# A nanobody against acetolactate synthase, swap by swap

The target is acetolactate synthase from a Planctomycetota bacterium, possibly a single domain of it: MTMMHTITVVLDAQAATIQRLLGVVRRRGFELMRLDVSRTCSDGLFQARLRVRGSRRAETLIRQIANIVEVQQVALIQAASIRAA

The starting binder is a nanobody (VHH) of 122 residues: EVQLQASGGGLVQAGGSLRLSCAASGSTSNIKAMAWYRQSPGKERELVAKSLNGGTYYADSVKGRFTISNDAAKNTVDLQMNSLKPEDTAVYYCNAQLRGSLDTGVAAYAVWGQGTQVTVSS

Predicted structure:
Amino acid sequence: MTMMHTITVVLDAQAATIQRLLGVVRRRGFELMRLDVSRTCSDGLFQARLRVRGSRRAETLIRQIANIVEVQQVALIQAASIRAA
Amino acid sequence: EVQLQASGGGLVQAGGSLRLSCAASGSTSNIKAMAWYRQSPGKERELVAKSLNGGTYYADSVKGRFTISNDAAKNTVDLQMNSLKPEDTAVYYCNAQLRGSLDTGVAAYAVWGQGTQVTVSS
Repeated sequence: MTMMHTITVVLDAQAATIQRLLGVVRRRGFELMRLDVSRTCSDGLFQARLRVRGSRRAETLIRQIANIVEVQQVALIQAASIRAA
Repeated sequence: EVQLQASGGGLVQAGGSLRLSCAASGSTSNIKAMAWYRQSPGKERELVAKSLNGGTYYADSVKGRFTISNDAAKNTVDLQMNSLKPEDTAVYYCNAQLRGSLDTGVAAYAVWGQGTQVTVSS
């Protein structure tokens, strides 16, 4: 089943870090739907938010993102579940 | 939870050496990486060296002069800094990356130690 996921990543603002992040997303079979990146002053970090679409488990994607040298944090944002009454 | 204690900073003349040490305590089995960062006045914090997955990674500005080493049994990471230059003057920070819980959706997060000042005089 194809699902949408929102992932937050904190990364060092070094050369090519965003390219490496997106490479992992693609190699793991996810389609990038949205990318927002901001740079925090003085701490040298990118704050990135990705929306990705795919049928594979997102938990394995975020584990692979965590193996990128420049990545400090990675998490799935879990929206509140909508349950049928 | 993990706490990091850095030591070994100080004042040294250009061309000299210093060794920084960082000890981790607490729930250290979740540590997947340890690193040293630095921040010079007027500049952003930058990665200096990182030990991750059995590999070591260095900023270009310190390659050949700095060596990171870790002792997983002691949960320590050291930074040997040789051939120091005035531009190495900075506050140095120890950092650890920890595994999160898949149940919470967090795969990794960071903890930071206190900074230690390194000053290299000409």

The site takes in a target helix bearing E59, I62, R63, A66 and N67, a loop containing V69, and a strand running from Q72 to I77. Target D12 and the stretch from R39 to G44 face the nanobody's framework. Residues are numbered sequentially along each chain, not by an antibody scheme.

Every complex here is a computer model, and every binding outcome is a prediction drawn from such models, not a measurement. Swaps are always in the binder. Each design is built on and compared with the running best, initially the starting sequence.

## CDR3 and CDR2 across the site

What does V106I do, in the part of CDR3 beside the target strand?

Prediction: Affinity is expected to stay about the same. V106 rests against target A75, whereas the slightly longer isoleucine only grazes V74 and A75. The added carbon seems to find nothing to fill here, and the swap is not kept.

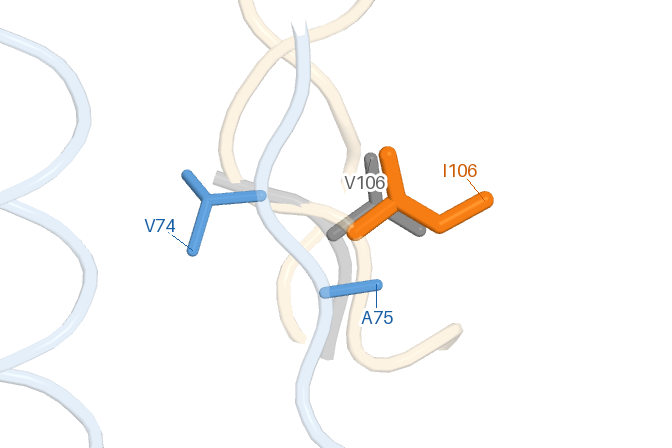
V106I is shown near target V74 and A75, with the old side chain in gray, the new one in orange and target residues in blue. Dashes in these pictures mark polar contacts in a single prediction; a bond that most other predictions lack is treated as absent in the text.

What follows from combining Y57V in CDR2 with L102V in CDR3?

Prediction: This design is less likely to bind, by the model. Y57 lies against target V69, which valine hardly reaches. L102 spans E59 and R63 on the target helix, while V102 keeps only E59. Binder A108 gains contact with target A66, but binder Y109 leaves Q73, and the hydrogen bonds from binder K32 to N67 and binder Q97 to the A66 backbone disappear. Shorter side chains plausibly loosen the fit, though neither swap can be singled out. Both are dropped.

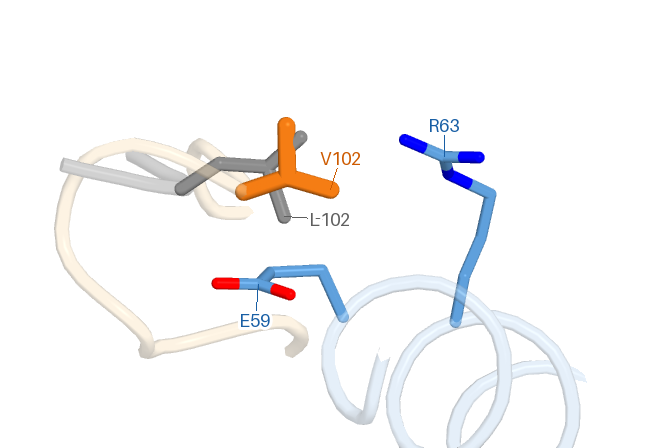
L102V is shown with target E59 and R63.

How does the binder respond to G55A in CDR2?

Prediction: No real change in affinity is expected. Neither glycine nor alanine makes steady contact with the target, so the added methyl group has no partner. The running best keeps G55.

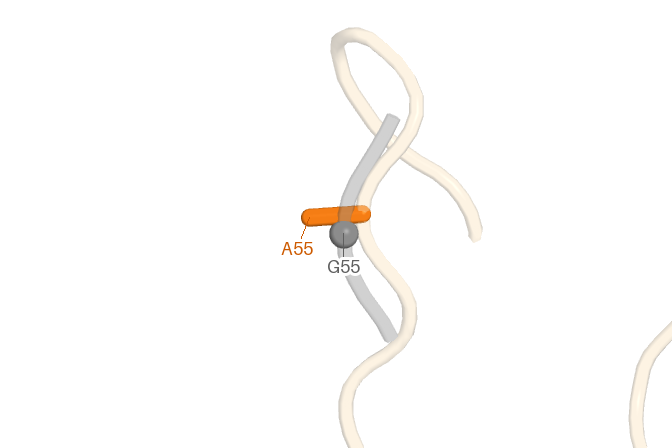
G55A is shown with no target residue close enough to be drawn.

What about Y109S in CDR3?

Prediction: The swap is expected to reduce affinity. The tyrosine ring lies against target Q73, but serine only brushes Q72 and Q73. A broad side chain may help by covering the strand or by supporting CDR3 itself. Y109 stays.

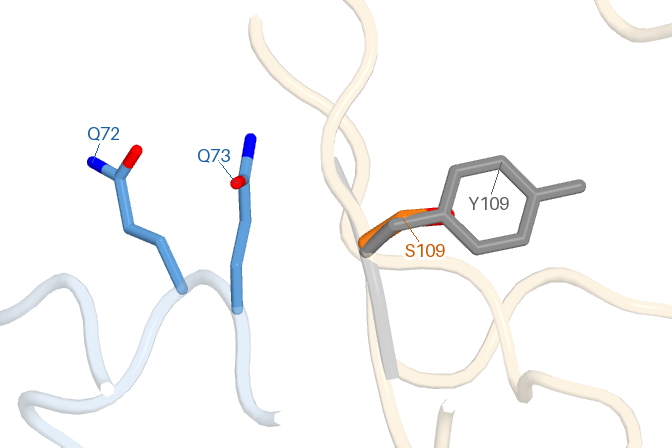
Y109S is shown with target Q72 and Q73.

## Between the target's helix and strand

Near the base of CDR3, what is the effect of Q97V?

Prediction: Valine is expected to enhance affinity. Q97 hydrogen-bonds to the target backbone at A66 and V71, whereas V97 just skims V71 and Q72. Binder Y109 also loses its packing on Q73, so the contacts do not explain the gain. Perhaps a compact, β-branched residue steadies the loop and avoids the cost of stripping water from an amide. Q97V joins the running best.

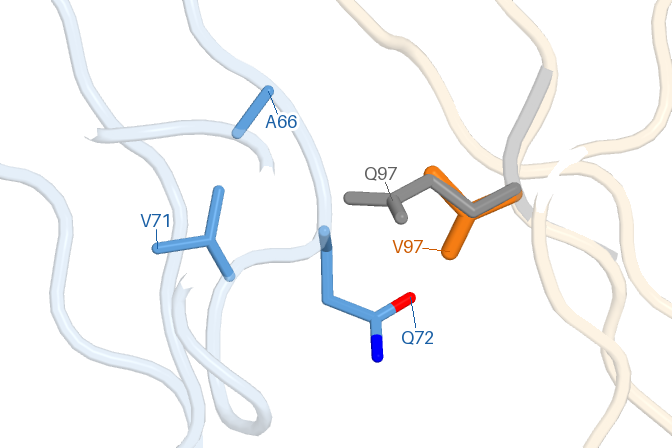
Q97V is shown with target A66, V71 and Q72.

Does L102Y, facing the target helix, change anything?

Prediction: By the model, this design is about as likely to bind as the running best. L102 now makes only glancing contact with target I62 and R63, and tyrosine does no more than that with E59. The ring seems to find no surface to settle on, and leucine is retained.

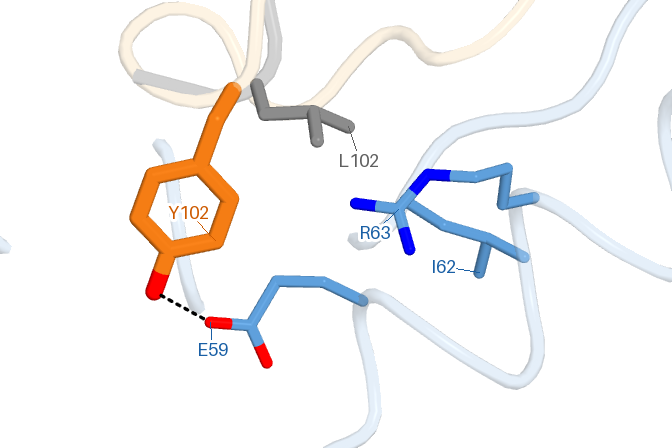
L102Y is shown with target E59, I62 and R63.

In CDR1, how does K32R fare?

Prediction: Expected affinity is essentially unchanged. Lysine and arginine both hydrogen-bond to target N67 and the A66 backbone. Either long, positively charged donor appears to suit the end of this helix, where backbone carbonyls are typically exposed. The running best keeps K32.

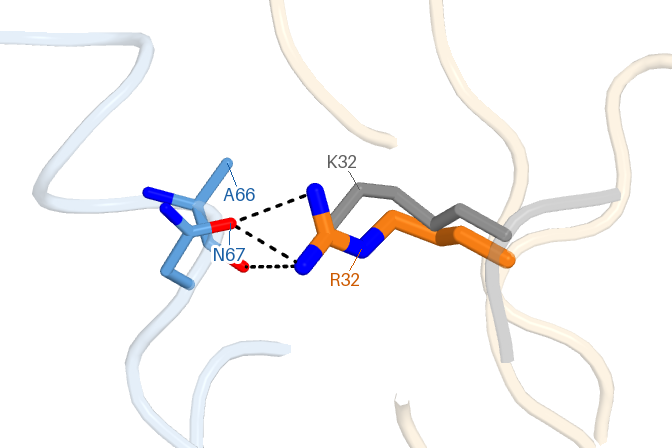
K32R is shown with target A66 and N67.

What happens with N95V and V97F together at the base of CDR3?

Prediction: The pair is expected to reduce affinity sharply. N95 hydrogen-bonds to target Q72, which valine cannot do, and V95 has no steady target contact. F97 presses on Q72 where V97 only skimmed it, while binder A110 stops packing there and binder K32 loses its bond to N67. A missing polar partner, a crowding ring or both could be responsible. Neither swap is kept.

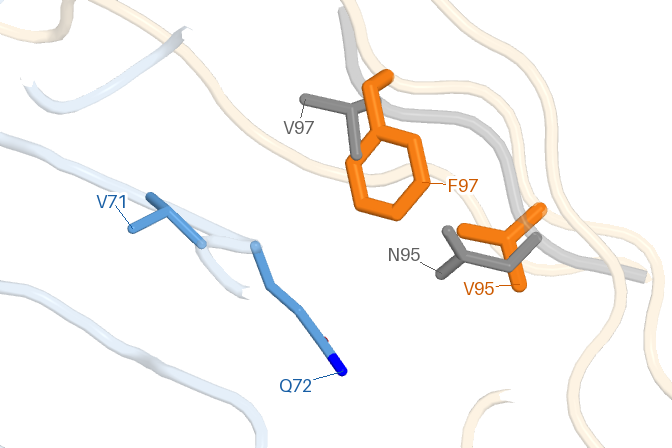
V97F and N95V are shown with target V71 and Q72.

What does A108N do where CDR3 pairs with the target strand?

Prediction: The binder becomes much less likely to bind, by the model. Asparagine preserves alanine's backbone hydrogen bond with target V74, adds a bond to the A66 backbone, and contacts A66 and Q73. However, binder K32 loses its bond to N67, and binder K50 and Y57 no longer pack on V69. The amide may be a poor match for this largely nonpolar spot, gaining local contacts while displacing CDR1 and CDR2. The swap is set aside.

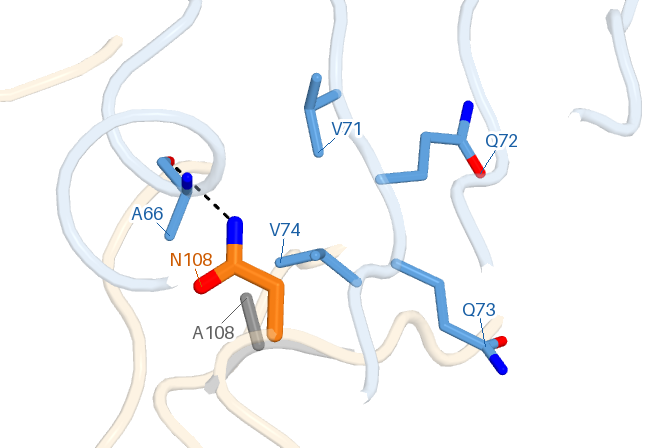
A108N is shown with target A66, V71, Q72, Q73 and V74.

## The V69 loop and its neighbors

How does Y57W in CDR2 fare alongside V97S in CDR3?

Prediction: A large drop in affinity is expected. Locally little changes: tryptophan covers target V69 as tyrosine does, and serine skims V71 and Q72 as valine does. Elsewhere, binder A110 loses its packing and backbone hydrogen bond with Q72, and binder K32 loses its bond to N67. The larger ring or the small polar residue may shift the binder, but their effects cannot be separated. Neither is carried forward.

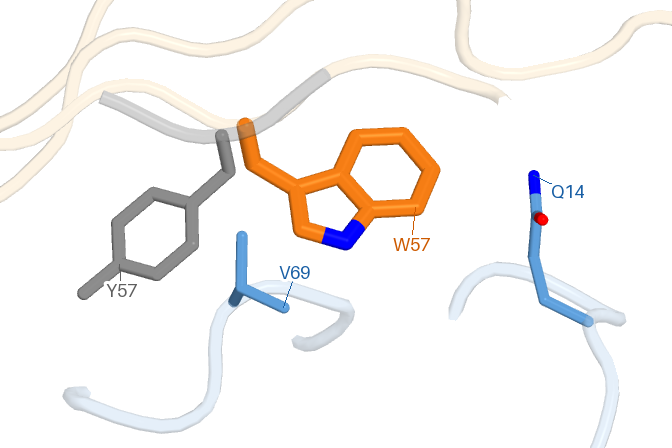
Y57W is shown with target Q14 and V69.

What comes of L102T with A107V, both in CDR3?

Prediction: By the model, binding is far less likely. T102 gives up leucine's light touch on target I62 and R63. V107 retains alanine's contact with I62 and backbone bond with V74, and adds packing on V74. Yet binder K32 loses its bond to N67, binder K50 its packing on V69, and framework E44 its contact with target S42. Extra bulk at 107 might wedge the partners apart, although L102T could also contribute. Both swaps are discarded.

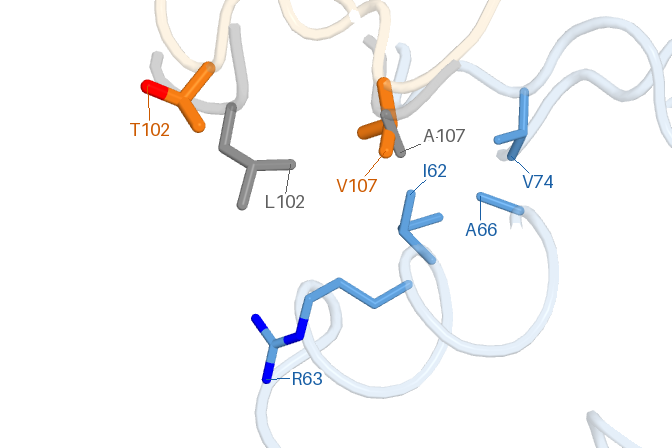
A107V and L102T are shown with target I62, R63, A66 and V74.

What is the effect of N95R on its own?

Prediction: Arginine is expected to reduce affinity greatly. It leans on target Q72 without reproducing asparagine's hydrogen bond. Binder K32 loses its bond to N67, and framework E44 and R45 lose their packing and backbone bond, respectively, with target S42. Both replacements tried at 95 remove the Q72 bond, suggesting that a short polar side chain suits this position. N95 stays.

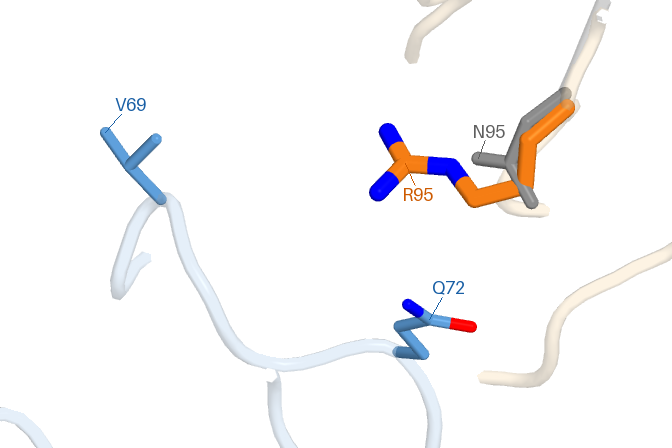
N95R is shown with target V69 and Q72.

What if A107V is paired with L52P in CDR2?

Prediction: This combination is expected to reduce affinity. L52 rests on target V69, while proline makes no steady contact and may also constrain CDR2. V107 again adds packing on V74 while keeping its I62 contact and backbone bond. Both designs containing A107V fare worse, which casts suspicion on it, but neither tests it alone. The running best is unchanged.

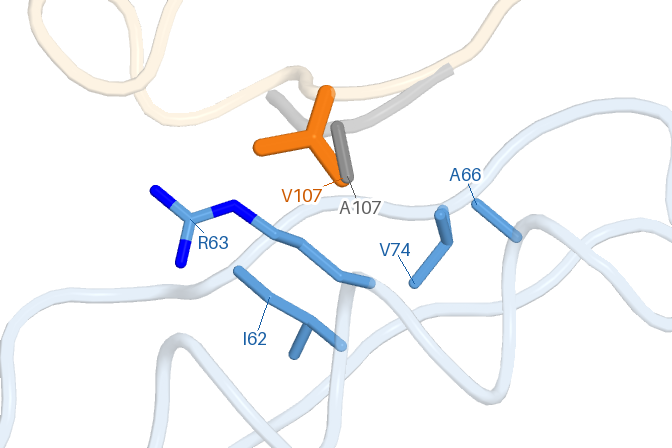
A107V is shown with target I62, R63, A66 and V74.

## The strand edge and the helix face

Opposite target Q72, what does A110P do in CDR3?

Prediction: With proline, the design is more likely to bind, by the model. A110 packs on Q72 and shares a backbone hydrogen bond with it. Proline, which has no backbone NH, gives up that bond but lies against both Q72 and Q73. Framework E44 also gains contact with target C41. The broader packing and a stiffer loop may outweigh the lost bond. A110P is carried forward with Q97V.

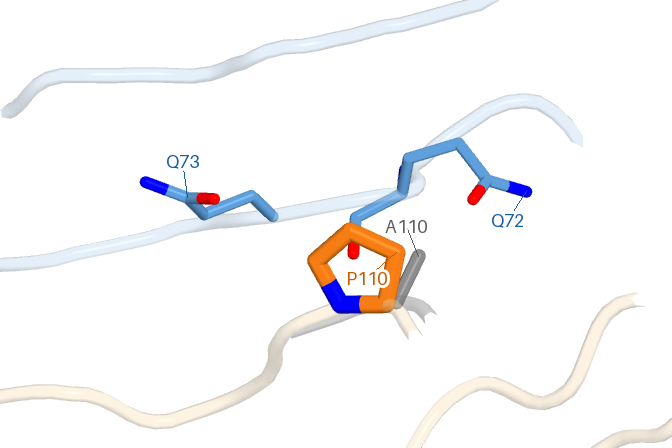
A110P is shown with target Q72 and Q73.

What happens when V106I and A108Y enter CDR3 together?

Prediction: The two swaps are expected to enhance affinity. V106 only grazes target V74 and A75, but I106 lies against the helix at E59, I62 and R63. Y108 keeps the backbone bond with V74 and packs on I62, A66 and V74, a nonpolar patch well suited to a ring.

The loop appears to reseat itself. Binder T104 takes over from G105 in bonding to the target L76 backbone, and binder A107 loses its I62 contact and V74 bond. In CDR2, K50 gains a bond to the target V71 backbone and L52 reaches N67. V106I alone made little difference on an earlier background, so tyrosine may drive the change, but A108Y is never tested alone. Both join the running best.

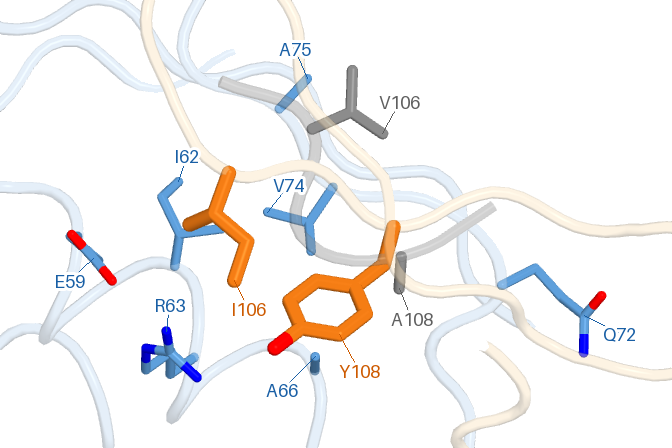
A108Y and V106I are shown with target E59, I62, R63, A66, Q72, V74 and A75.

Next door in CDR3, how does Y109W fare?

Prediction: The model rates binding about equally likely. Y109 by now only brushes target Q72 and Q73, while tryptophan sits against Q73. Since the firmer contact brings no clear gain, the earlier penalty for serine may reflect a need for bulk more than for this particular contact. Tyrosine is retained.

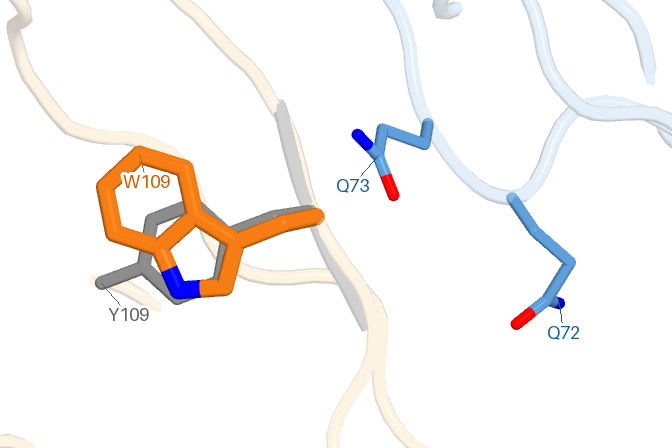
Y109W is shown with target Q72 and Q73.

Back in CDR2, what does L52S do?

Prediction: Affinity is expected to fall steeply. L52 packs on target N67 and V69, whereas serine holds no steady contact. In CDR3, T104 also stops packing on target L76, and I106 on R63. Like proline before it, serine leaves V69, suggesting that leucine's nonpolar reach helps seat the binder. L52 stays.

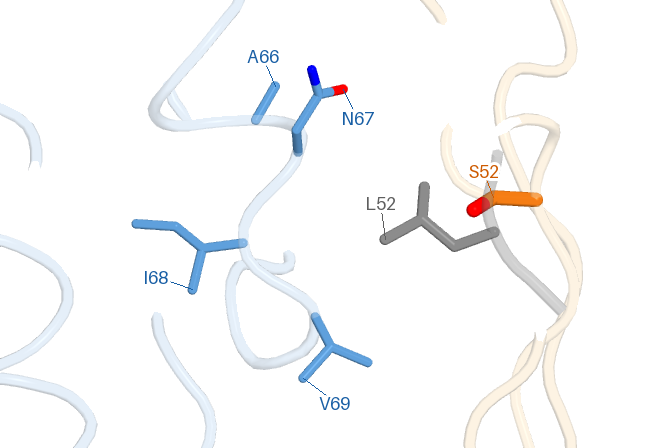
L52S is shown with target A66, N67, I68 and V69.

## What this target asks of a binder

The best design overall carries Q97V, V106I, A108Y and A110P. Its interface is modelled with confidence, and it is predicted to be far more likely to bind than the starting nanobody.

Its sequence is: EVQLQASGGGLVQAGGSLRLSCAASGSTSNIKAMAWYRQSPGKERELVAKSLNGGTYYADSVKGRFTISNDAAKNTVDLQMNSLKPEDTAVYYCNAVLRGSLDTGIAYYPVWGQGTQVTVSS

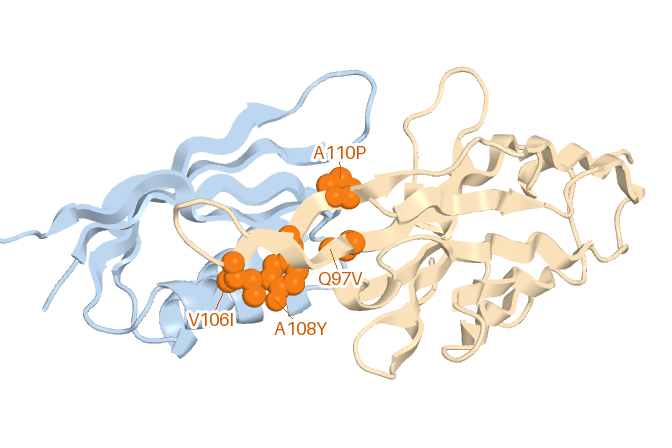
The whole final complex is shown with the target in pale blue, the binder in pale orange and the side chains that differ from the start as orange spheres.

The predictions favor a CDR3 that pairs with the target backbone at V74 and L76 while covering the neighboring helix. Isoleucine at binder 106 and tyrosine at 108, taken together, cover target E59, I62, R63, A66 and V74. Around target Q72, they favor the short polar N95, a compact valine at 97 and proline at 110, with an aromatic residue at 109.

Beyond CDR3, they favor leucine at binder 52 against target N67 and V69, and lysine or arginine at 32. The bond from K32 to N67 vanishes in many of the poorer designs, making it a useful sign of fit. The final model also has binder Y57 on V69, K50 bonded to the V69 and V71 backbone, and N53 bonded to N67. In the framework, Y37 bonds to target D12 and Q72, and E44 forms a salt bridge with R39. Of these, only Y57 was varied, and never alone.

The predictions argue against serine at binder 52 or 109, arginine at 95 and asparagine at 108. Valine at 57, 95, 102 or 107, threonine at 102, proline at 52, tryptophan at 57, and phenylalanine or serine at 97 are suspect, though each appears only alongside another swap. Above all, a new local contact is a poor bargain in these models when it comes with lost contacts at target N67 and V69.